The target was an antitoxin Xre/MbcA/ParS-like toxin-binding domain-containing protein from Paraburkholderia. The site comprised its largely hydrophobic C-terminal tail and the surrounding helices and loops.

Target sequence: MAGLENYYAGDESWDNLEKLALKEYKDVPEVREISARLGENLGLACVIYATIGCGGAEWLDQKVPVLDDLRPLDCINDPVLIKRLREALMRFPV

Starting minibinder, 91 residues: MSKLERLKKALDRALRGEPRPEDESPMAVLNLLRELKKEYKNNKEFLKLLSEFESVLESFKWNMGIDLDKAKKDYKKAIKIIEKMEKVVGQ

Backbone model:
């Protein structure tokens, strides 16, 4: 079965989540660490913090079953895998 | 539908890997928790259970990305706490 990237709800859905997460979490200290590890991506960092909470930076190195055992860091530089990561995040109870 | 029932449904959908409903806020769970804290700010028993729920929810979110068997255990704990909250407020 194809991965979550094939069910990606689209950039508009992602942008709506990202805007809300930015509003809530852009000033949280751990978010700066997450953003730096993502290559200075504050929006994605805020969403990761919104979904994972404390320990979001550590989560970046974890093999994640819904990502087919890739790490979140394995997804950020591939245009297909970033959609997998975004869709997974959009399905967490935020 | 009550806010507590909406929380149960949100956790069930997440555990089954289903997308959130189109007509809900992308951050509906956070909003529900804030509304419940405000609604029951004078109910110490409810707020203690809500704090316990928040701790289990944090574990659930972590395990959703790491270990589905542990996430299922967290889901069951979370549902039991919601049921206790329902009893406290007569729902």
């Amino acid at each position: 079965m194809a991965g979550l990237e094939n069910y990606y709800a689209g950039d508009e859905s992602w942008d709506n989540l990202e805007k809300l997460a930015l509003k809530e979490y852009k000033d949280v200290p751990e978010v700066r660490e997450i953003s730096a590890r993502l290559g200075e991506n504050l929006g994605l960092a805020c969403v990761i913090y919104a979904t994972i909470g404390c320990g979001g930076a550590e989560w970046l190195d974890q093999k994640v079953p819904v990502l087919d055992d890739l790490r979140p860091l394995d997804c950020i530089n591939d245009p297909v895998l970033i959609k997998r990561l975004r869709e997974a995040l959009m399905r967490f109870p935020v | 539908m009550s806010k507590l029932e909406r929380l149960k449904k949100a956790l069930d959908r997440a555990l089954r890997g289903e997308p959130r409903p189109e007509d809900e806020s992308p951050m509906a769970v956070l909003n529900l928790l804030r509304e419940l804290k405000k609604e029951y700010k004078n109910n110490k028993e409810f707020l203690k259970l809500l704090s316990e729920f928040e701790s289990v929810l944090e574990s659930f979110k972590w395990n959703m990305g790491i270990d589905l068997d542990k996430a299922k255990k967290d889901y069951k704990k979370a549902i039991k706490i919601i049921e206790k909250m329902e009893k406290v407020v007569g729902q």

In the starting design, the binder surrounded the tail, from the target's Arg91 to Val94, and reached flanking surfaces near the target's Leu20 and Trp59. All structures and binding changes described here were computed by a model, not measured in the lab. Each variant was made from, and compared with, the best design up to that point, called the parent sequence.

## Variant 1: D12E+L57F

The binder's Asp12, in helix 1, had no stable target contact, while Leu57, in helix 3, grazed the target's Pro93. The double mutant ranked better and became the parent sequence.

Glu12 stayed out of contact, whereas Phe57 packed against Pro93, which lost its packing with the binder's Leu11, Val29 and Lys61. Aromatic rings stack well on proline, making Phe57 a plausible contributor, but neither mutation was tested alone.

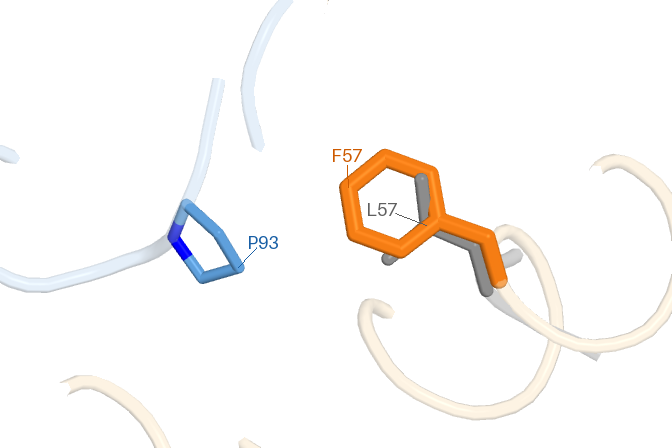
L57F beside the target's Pro93, with the old side chain gray, the new one orange and target residues blue. Throughout, dashed lines are the polar contacts of just the one model drawn; some don't hold up in repeat predictions, and the text doesn't count them.

## Variant 2: V29W

Val29, in binder helix 2, rested against the target's Val94 and shared a backbone hydrogen bond with it. Tryptophan here was predicted to diminish binding sharply and was not kept.

Trp29 touched the target's Pro93 and Val94, but the hydrogen bond disappeared, as did packing between the binder's Met64 and the target's Phe92. The bulky indole may have pushed the tail out of position.

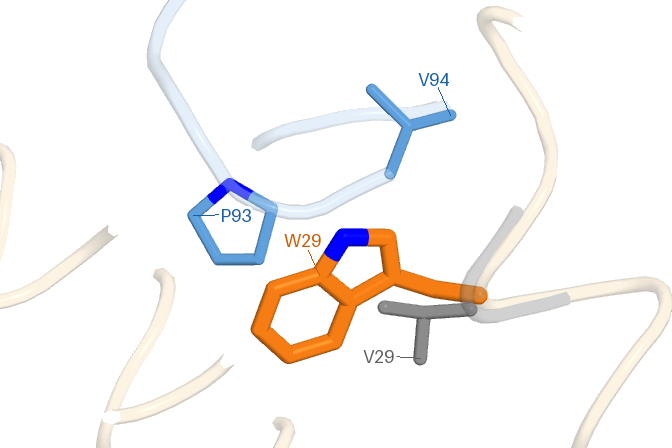
V29W with the target's Pro93 and Val94.

## Variant 3: V29F+E58D

Here the binder's Val29, the partner of the target's Val94, was mutated along with Glu58, a helix 3 residue that skimmed the target's Ile52 and Gly53. The variant ranked about level, so the parent sequence stood.

Phe29 contacted the target's Pro93 and Val94 while keeping the backbone hydrogen bond, perhaps explaining why it was tolerated where tryptophan was not. However, the binder's Leu30 lost its own backbone bond to Val94, and Asp58 made no lasting contact.

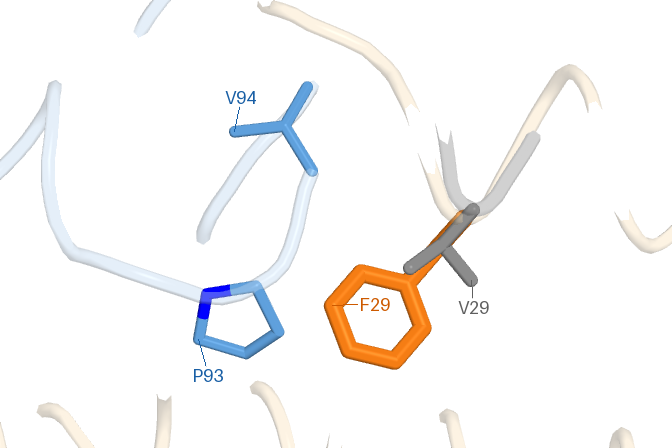
V29F with the target's Pro93 and Val94.

## Variant 4: R20F+P26W

In the loop before binder helix 2, Arg20 hydrogen-bonded to the backbone of the target's Met90, and Pro26 lay against the target's Asn16, Leu17 and Leu20. This pair of mutations came out far behind in the prediction and was discarded.

The model could no longer place the binder reliably. Exchanging a compact, rigid proline for tryptophan may have disrupted the loop's fit, although its effect could not be separated from the loss of arginine.

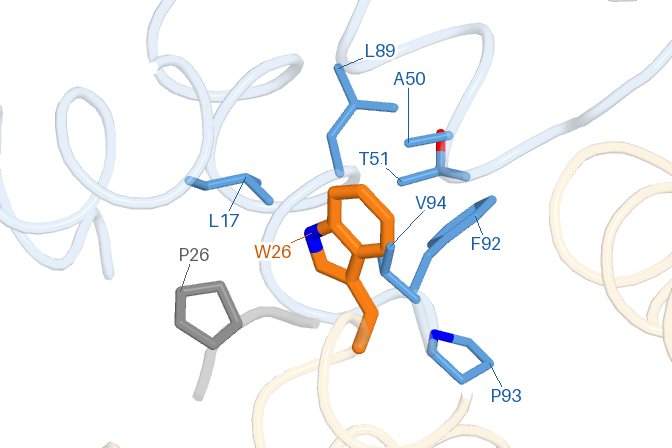
P26W laid onto the parent's pose, with the target's Leu17, Ala50, Thr51, Leu89 and Phe92 to Val94.

## Variant 5: R34K+I66V

Arg34, in binder helix 2, formed a salt bridge with the target's Glu24, and the binder's loop residue Ile66 touched the target's Trp59 and Gln62. Predicted binding hardly moved, and neither mutation was retained.

Lys34 preserved the charge and the salt bridge, while the shorter Val66 reached only Gln62. Packing on Trp59 from this position therefore appeared dispensable.

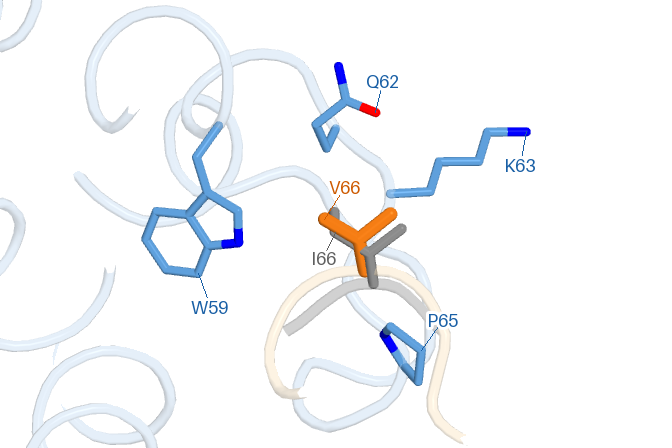
I66V with the target's Trp59, Gln62, Lys63 and Pro65.

## Variant 6: M27F

Met27, just before binder helix 2, sat against the target's Leu20, Ala21, Glu24 and Val94. By the model, the phenylalanine variant was more likely to bind, and it was carried forward.

Phe27 kept those partners and added the target's Leu17 and Tyr25. Its broad, rigid ring probably filled the mostly hydrophobic space between helix and tail more completely, outweighing lost packing by the binder's Leu30 and Met64.

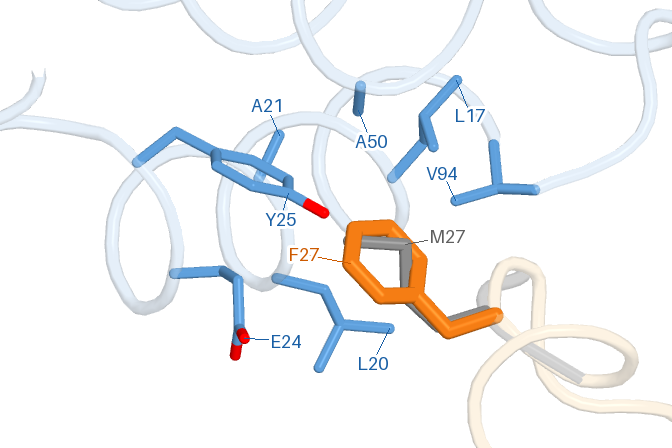
M27F among the target's Leu17, Leu20, Ala21, Glu24, Tyr25 and Val94.

## Variant 7: F27G

This mutation removed the binder's Phe27 side chain, which bridged the target's Val94 and the helix bearing Leu17 and Tyr25. The variant ranked far worse, and Phe27 was kept.

No dependable binding arrangement emerged. Glycine presumably left the hydrophobic space empty and also made the loop more flexible.

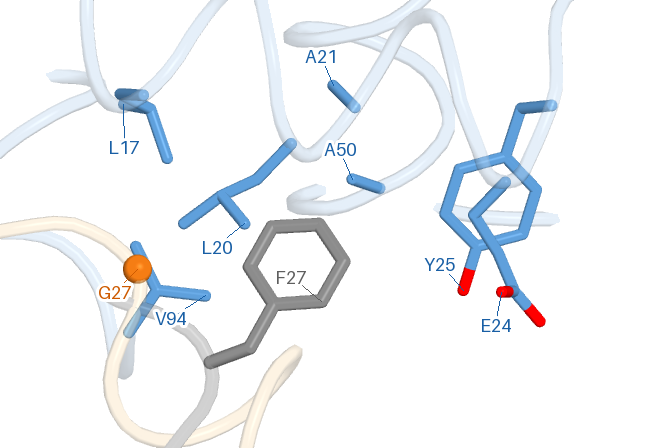
F27G among the target's Leu17, Leu20, Ala21, Glu24, Tyr25 and Val94.

## Variant 8: E58R+F60W

In binder helix 3, Glu58 lightly touched the target's Gly53, and Phe60 packed against the target's Pro93. Together, the mutations were predicted to diminish binding greatly, leaving the parent sequence unchanged.

Arg58 found no stable partner, while Trp60 remained on Pro93. The binder's Arg20 and Lys61 gained hydrogen bonds to the target backbone, but its Gly65 lost one to the target's Trp59. The larger ring may have shifted the interface, though the contacts did not clearly explain the drop or assign it to either mutation.

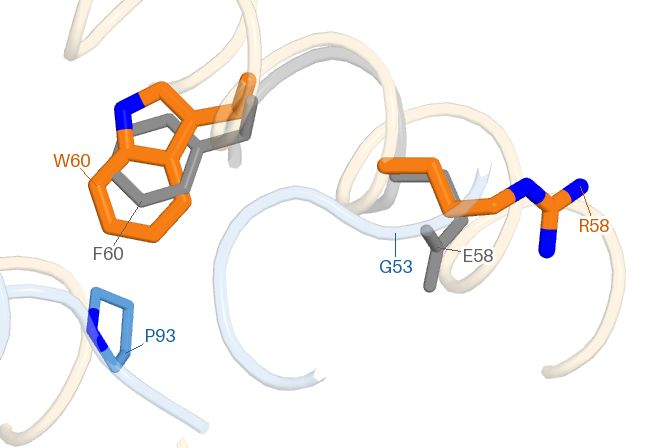
E58R+F60W with the target's Gly53 and Pro93.

## Variant 9: A28P

Ala28, at the start of binder helix 2, had only marginal contact with the target's Val94. With proline there, the design was much less likely to bind, by the model, and was dropped.

Pro28 was similarly peripheral, but the neighboring Phe27 exchanged contact with the target's Tyr25 for Ala50. Proline restricts the backbone and lacks an amide hydrogen, so it may have disturbed the turn that received the target's C-terminus.

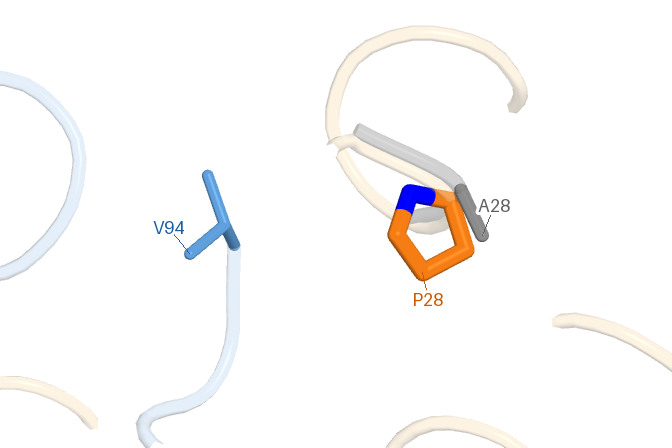
A28P with the target's Val94.

## Variant 10: G17F

Gly17, in the loop after binder helix 1, hydrogen-bonded through its backbone to the target's Arg91. Phenylalanine came out ahead in the prediction and joined the parent sequence.

Phe17 kept that bond and packed against the target's Leu4, Val66, Ala88, Arg91 and Phe92. The binder's Lys61 and Met64 also regained packing on the tail. The benefit likely came from covering a hydrophobic patch that glycine could not reach.

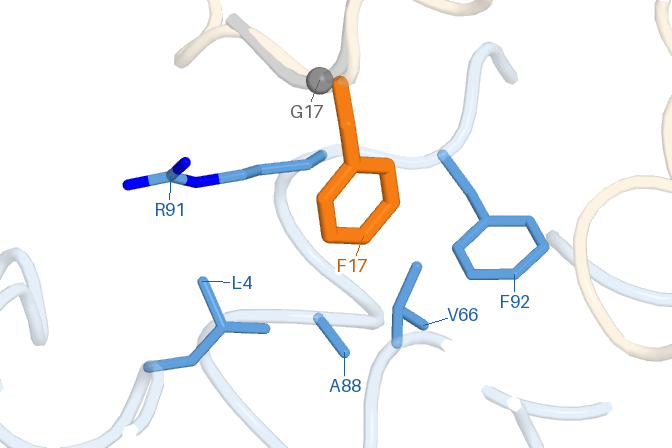
G17F among the target's Leu4, Val66, Ala88, Arg91 and Phe92.

## Variant 11: E58D

The binder's Glu58, which only brushed the target's Gly53, was now shortened on its own. The ranking was essentially unchanged, and glutamate stayed.

Asp58 had no persistent target contact, consistent with a position at the margin of the interface.

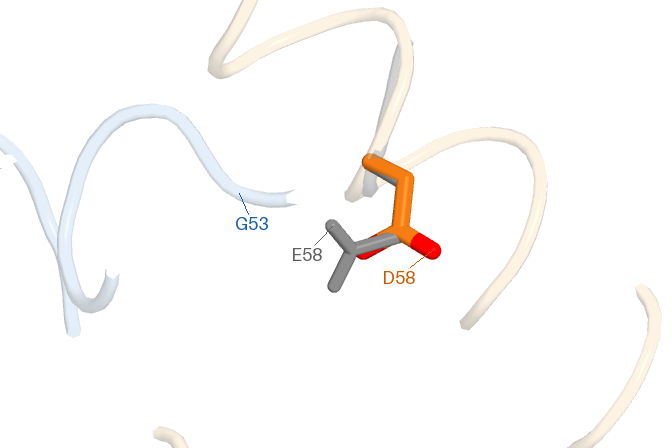
E58D with the target's Gly53.

## Variant 12: V29L

The binder's Val29 still held the target's Val94 through packing and a backbone hydrogen bond. Leucine ranked worse and was not adopted.

Leu29 kept both interactions and reached the target's Pro93, but the binder's Lys61 lost its hydrogen bond to the backbone of the target's Ala50. Since phenylalanine had been tolerated in an earlier background, shape or context probably mattered more than size alone.

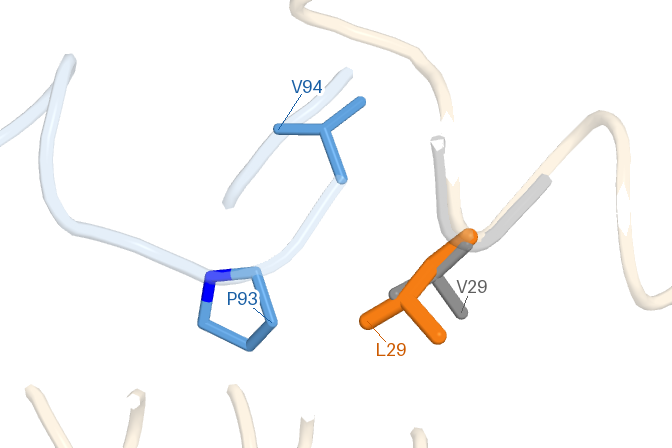
V29L with the target's Pro93 and Val94.

## Variant 13: R34I

The binder's Arg34, salt-bridged to the target's Glu24, was replaced with an uncharged residue. The prediction put the variant roughly even with the parent sequence, which was retained.

Ile34 made no stable target contact, and the binder's Phe27 also lost touch with Glu24. The salt bridge apparently contributed little, as is common for charge pairs exposed to water.

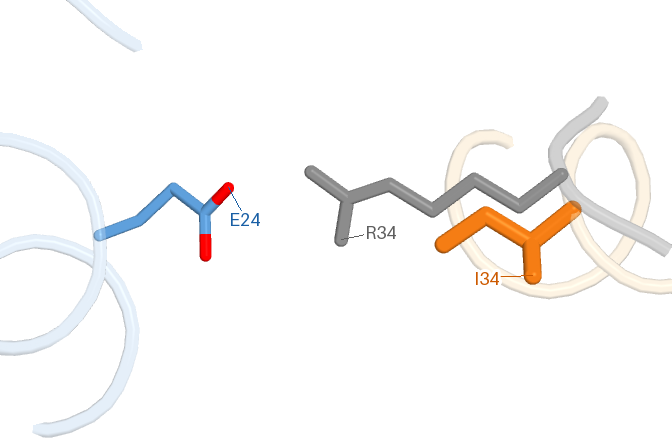
R34I with the target's Glu24.

## Variant 14: R20Q

The binder's loop residue Arg20 donated a hydrogen bond to the backbone of the target's Met90. Glutamine left predicted binding about the same and was not carried forward.

Gln20 bonded instead to the backbone of the target's Phe92, while the binder's Gly65 lost its bond to the target's Trp59. A neutral polar side chain thus seemed sufficient here.

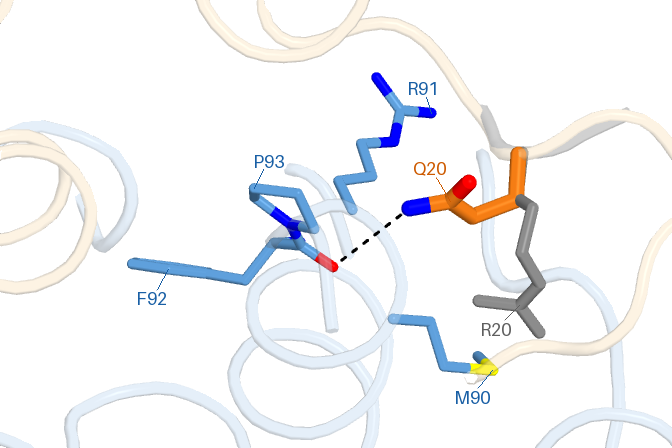
R20Q with the target's Met90, Arg91, Phe92 and Pro93.

## Variant 15: W62Y

Trp62, in binder helix 3, lay across the target's Ile52, Gly55 and Trp59. Tyrosine was predicted to boost binding, and this variant became the parent sequence.

Tyr62 packed only against Ile52, and the binder's Ile66 lost contact with Trp59. The smaller ring may have been easier to accommodate, but the contacts did not explain the gain.

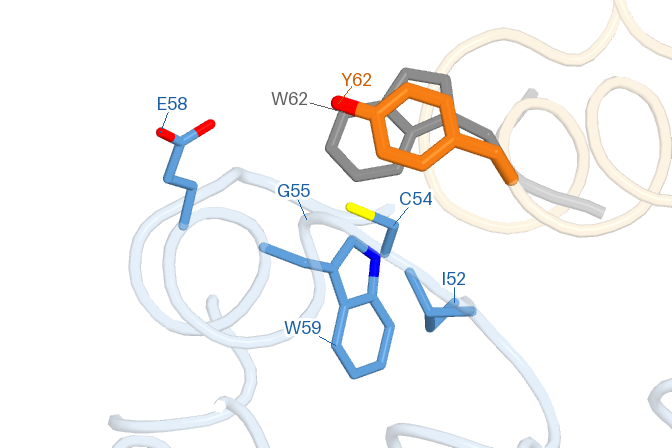
W62Y with the target's Ile52, Cys54, Gly55, Glu58 and Trp59.

## Variant 16: F27A+A28Q

The binder's Phe27 contacted the target's Leu17, Leu20, Ala21, Glu24, Tyr25 and Val94, while the adjacent Ala28 just reached Val94. The double mutant fell far behind in the prediction and was set aside.

Ala27 only grazed Leu20 and Val94, and Gln28 remained marginal. Loss of the ring was the likely cause, in line with F27G, although A28Q may have contributed.

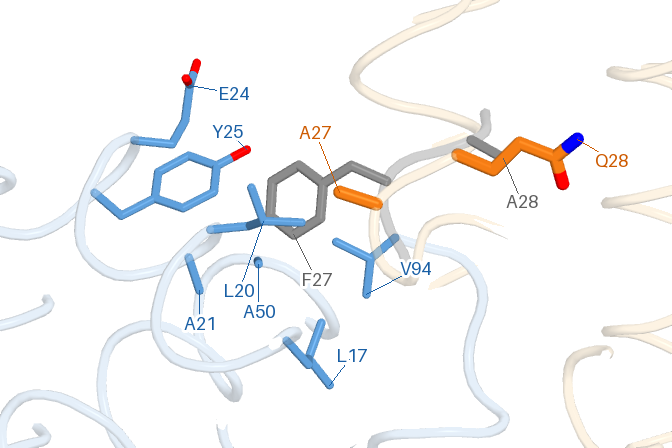
F27A+A28Q with the target's Leu17, Leu20, Ala21, Glu24, Tyr25 and Val94.

## Variant 17: F57W

Phe57, in binder helix 3, rested on the target's Pro93. The model rated the tryptophan variant less likely to bind, so phenylalanine remained.

Trp57 still touched Pro93, but the binder's Phe60 and Lys61 no longer packed there, and its Pro26 lost contact with the target's Asn16. The larger ring probably crowded its neighbors away from the proline.

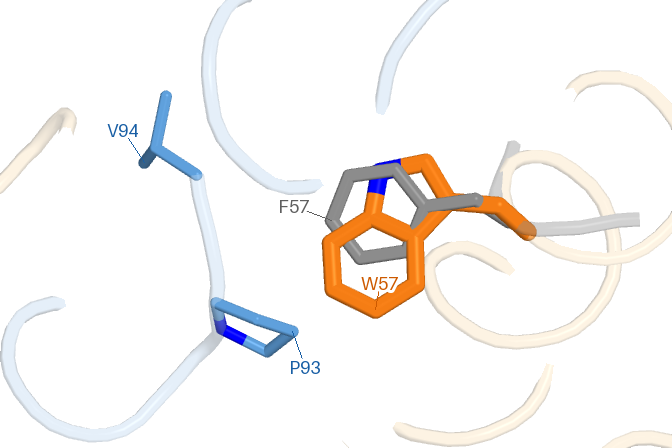
F57W with the target's Pro93 and Val94.

## Final design and target preferences

The best design was variant 15, carrying D12E+G17F+M27F+L57F+W62Y. It ranked far better than the starting design, and its interface was predicted with confidence.

Final sequence: MSKLERLKKALERALRFEPRPEDESPFAVLNLLRELKKEYKNNKEFLKLLSEFESVFESFKYNMGIDLDKAKKDYKKAIKIIEKMEKVVGQ

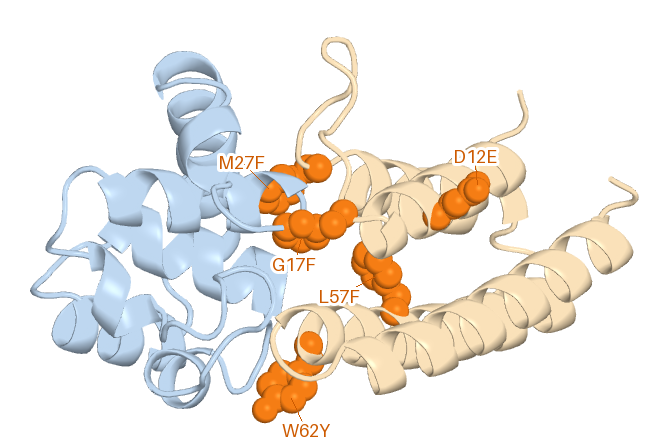
The final complex, with the target pale blue, the binder pale orange and side chains that differ from the start as orange spheres.

The predictions favored a binder that enclosed the target's tail with aromatic rings. Phenylalanine at binder position 27 filled the space between the target's Val94 and the helix bearing Leu20, and another at position 17 covered the patch around the target's Phe92. The binder's Phe57 and Phe60 packed on the target's Pro93, and tyrosine at position 62 was preferred to tryptophan beside the target's Ile52. Hydrogen bonds completed the interface, linking the binder's Val29 and Leu30 backbone to the target's Val94, and the binder's Lys61 to the target's Ala50.

Charge mattered little at binder positions 20 and 34, and either acidic residue served at 58. The predictions disfavored small residues at 27, proline at 28, leucine at 29, and tryptophan at 29 or 57. Tryptophan at 26 or 60 also fared poorly, though each was tested only alongside another mutation. Overall, the model favored filling open hydrophobic surface beside the tail without crowding the residues that already held it.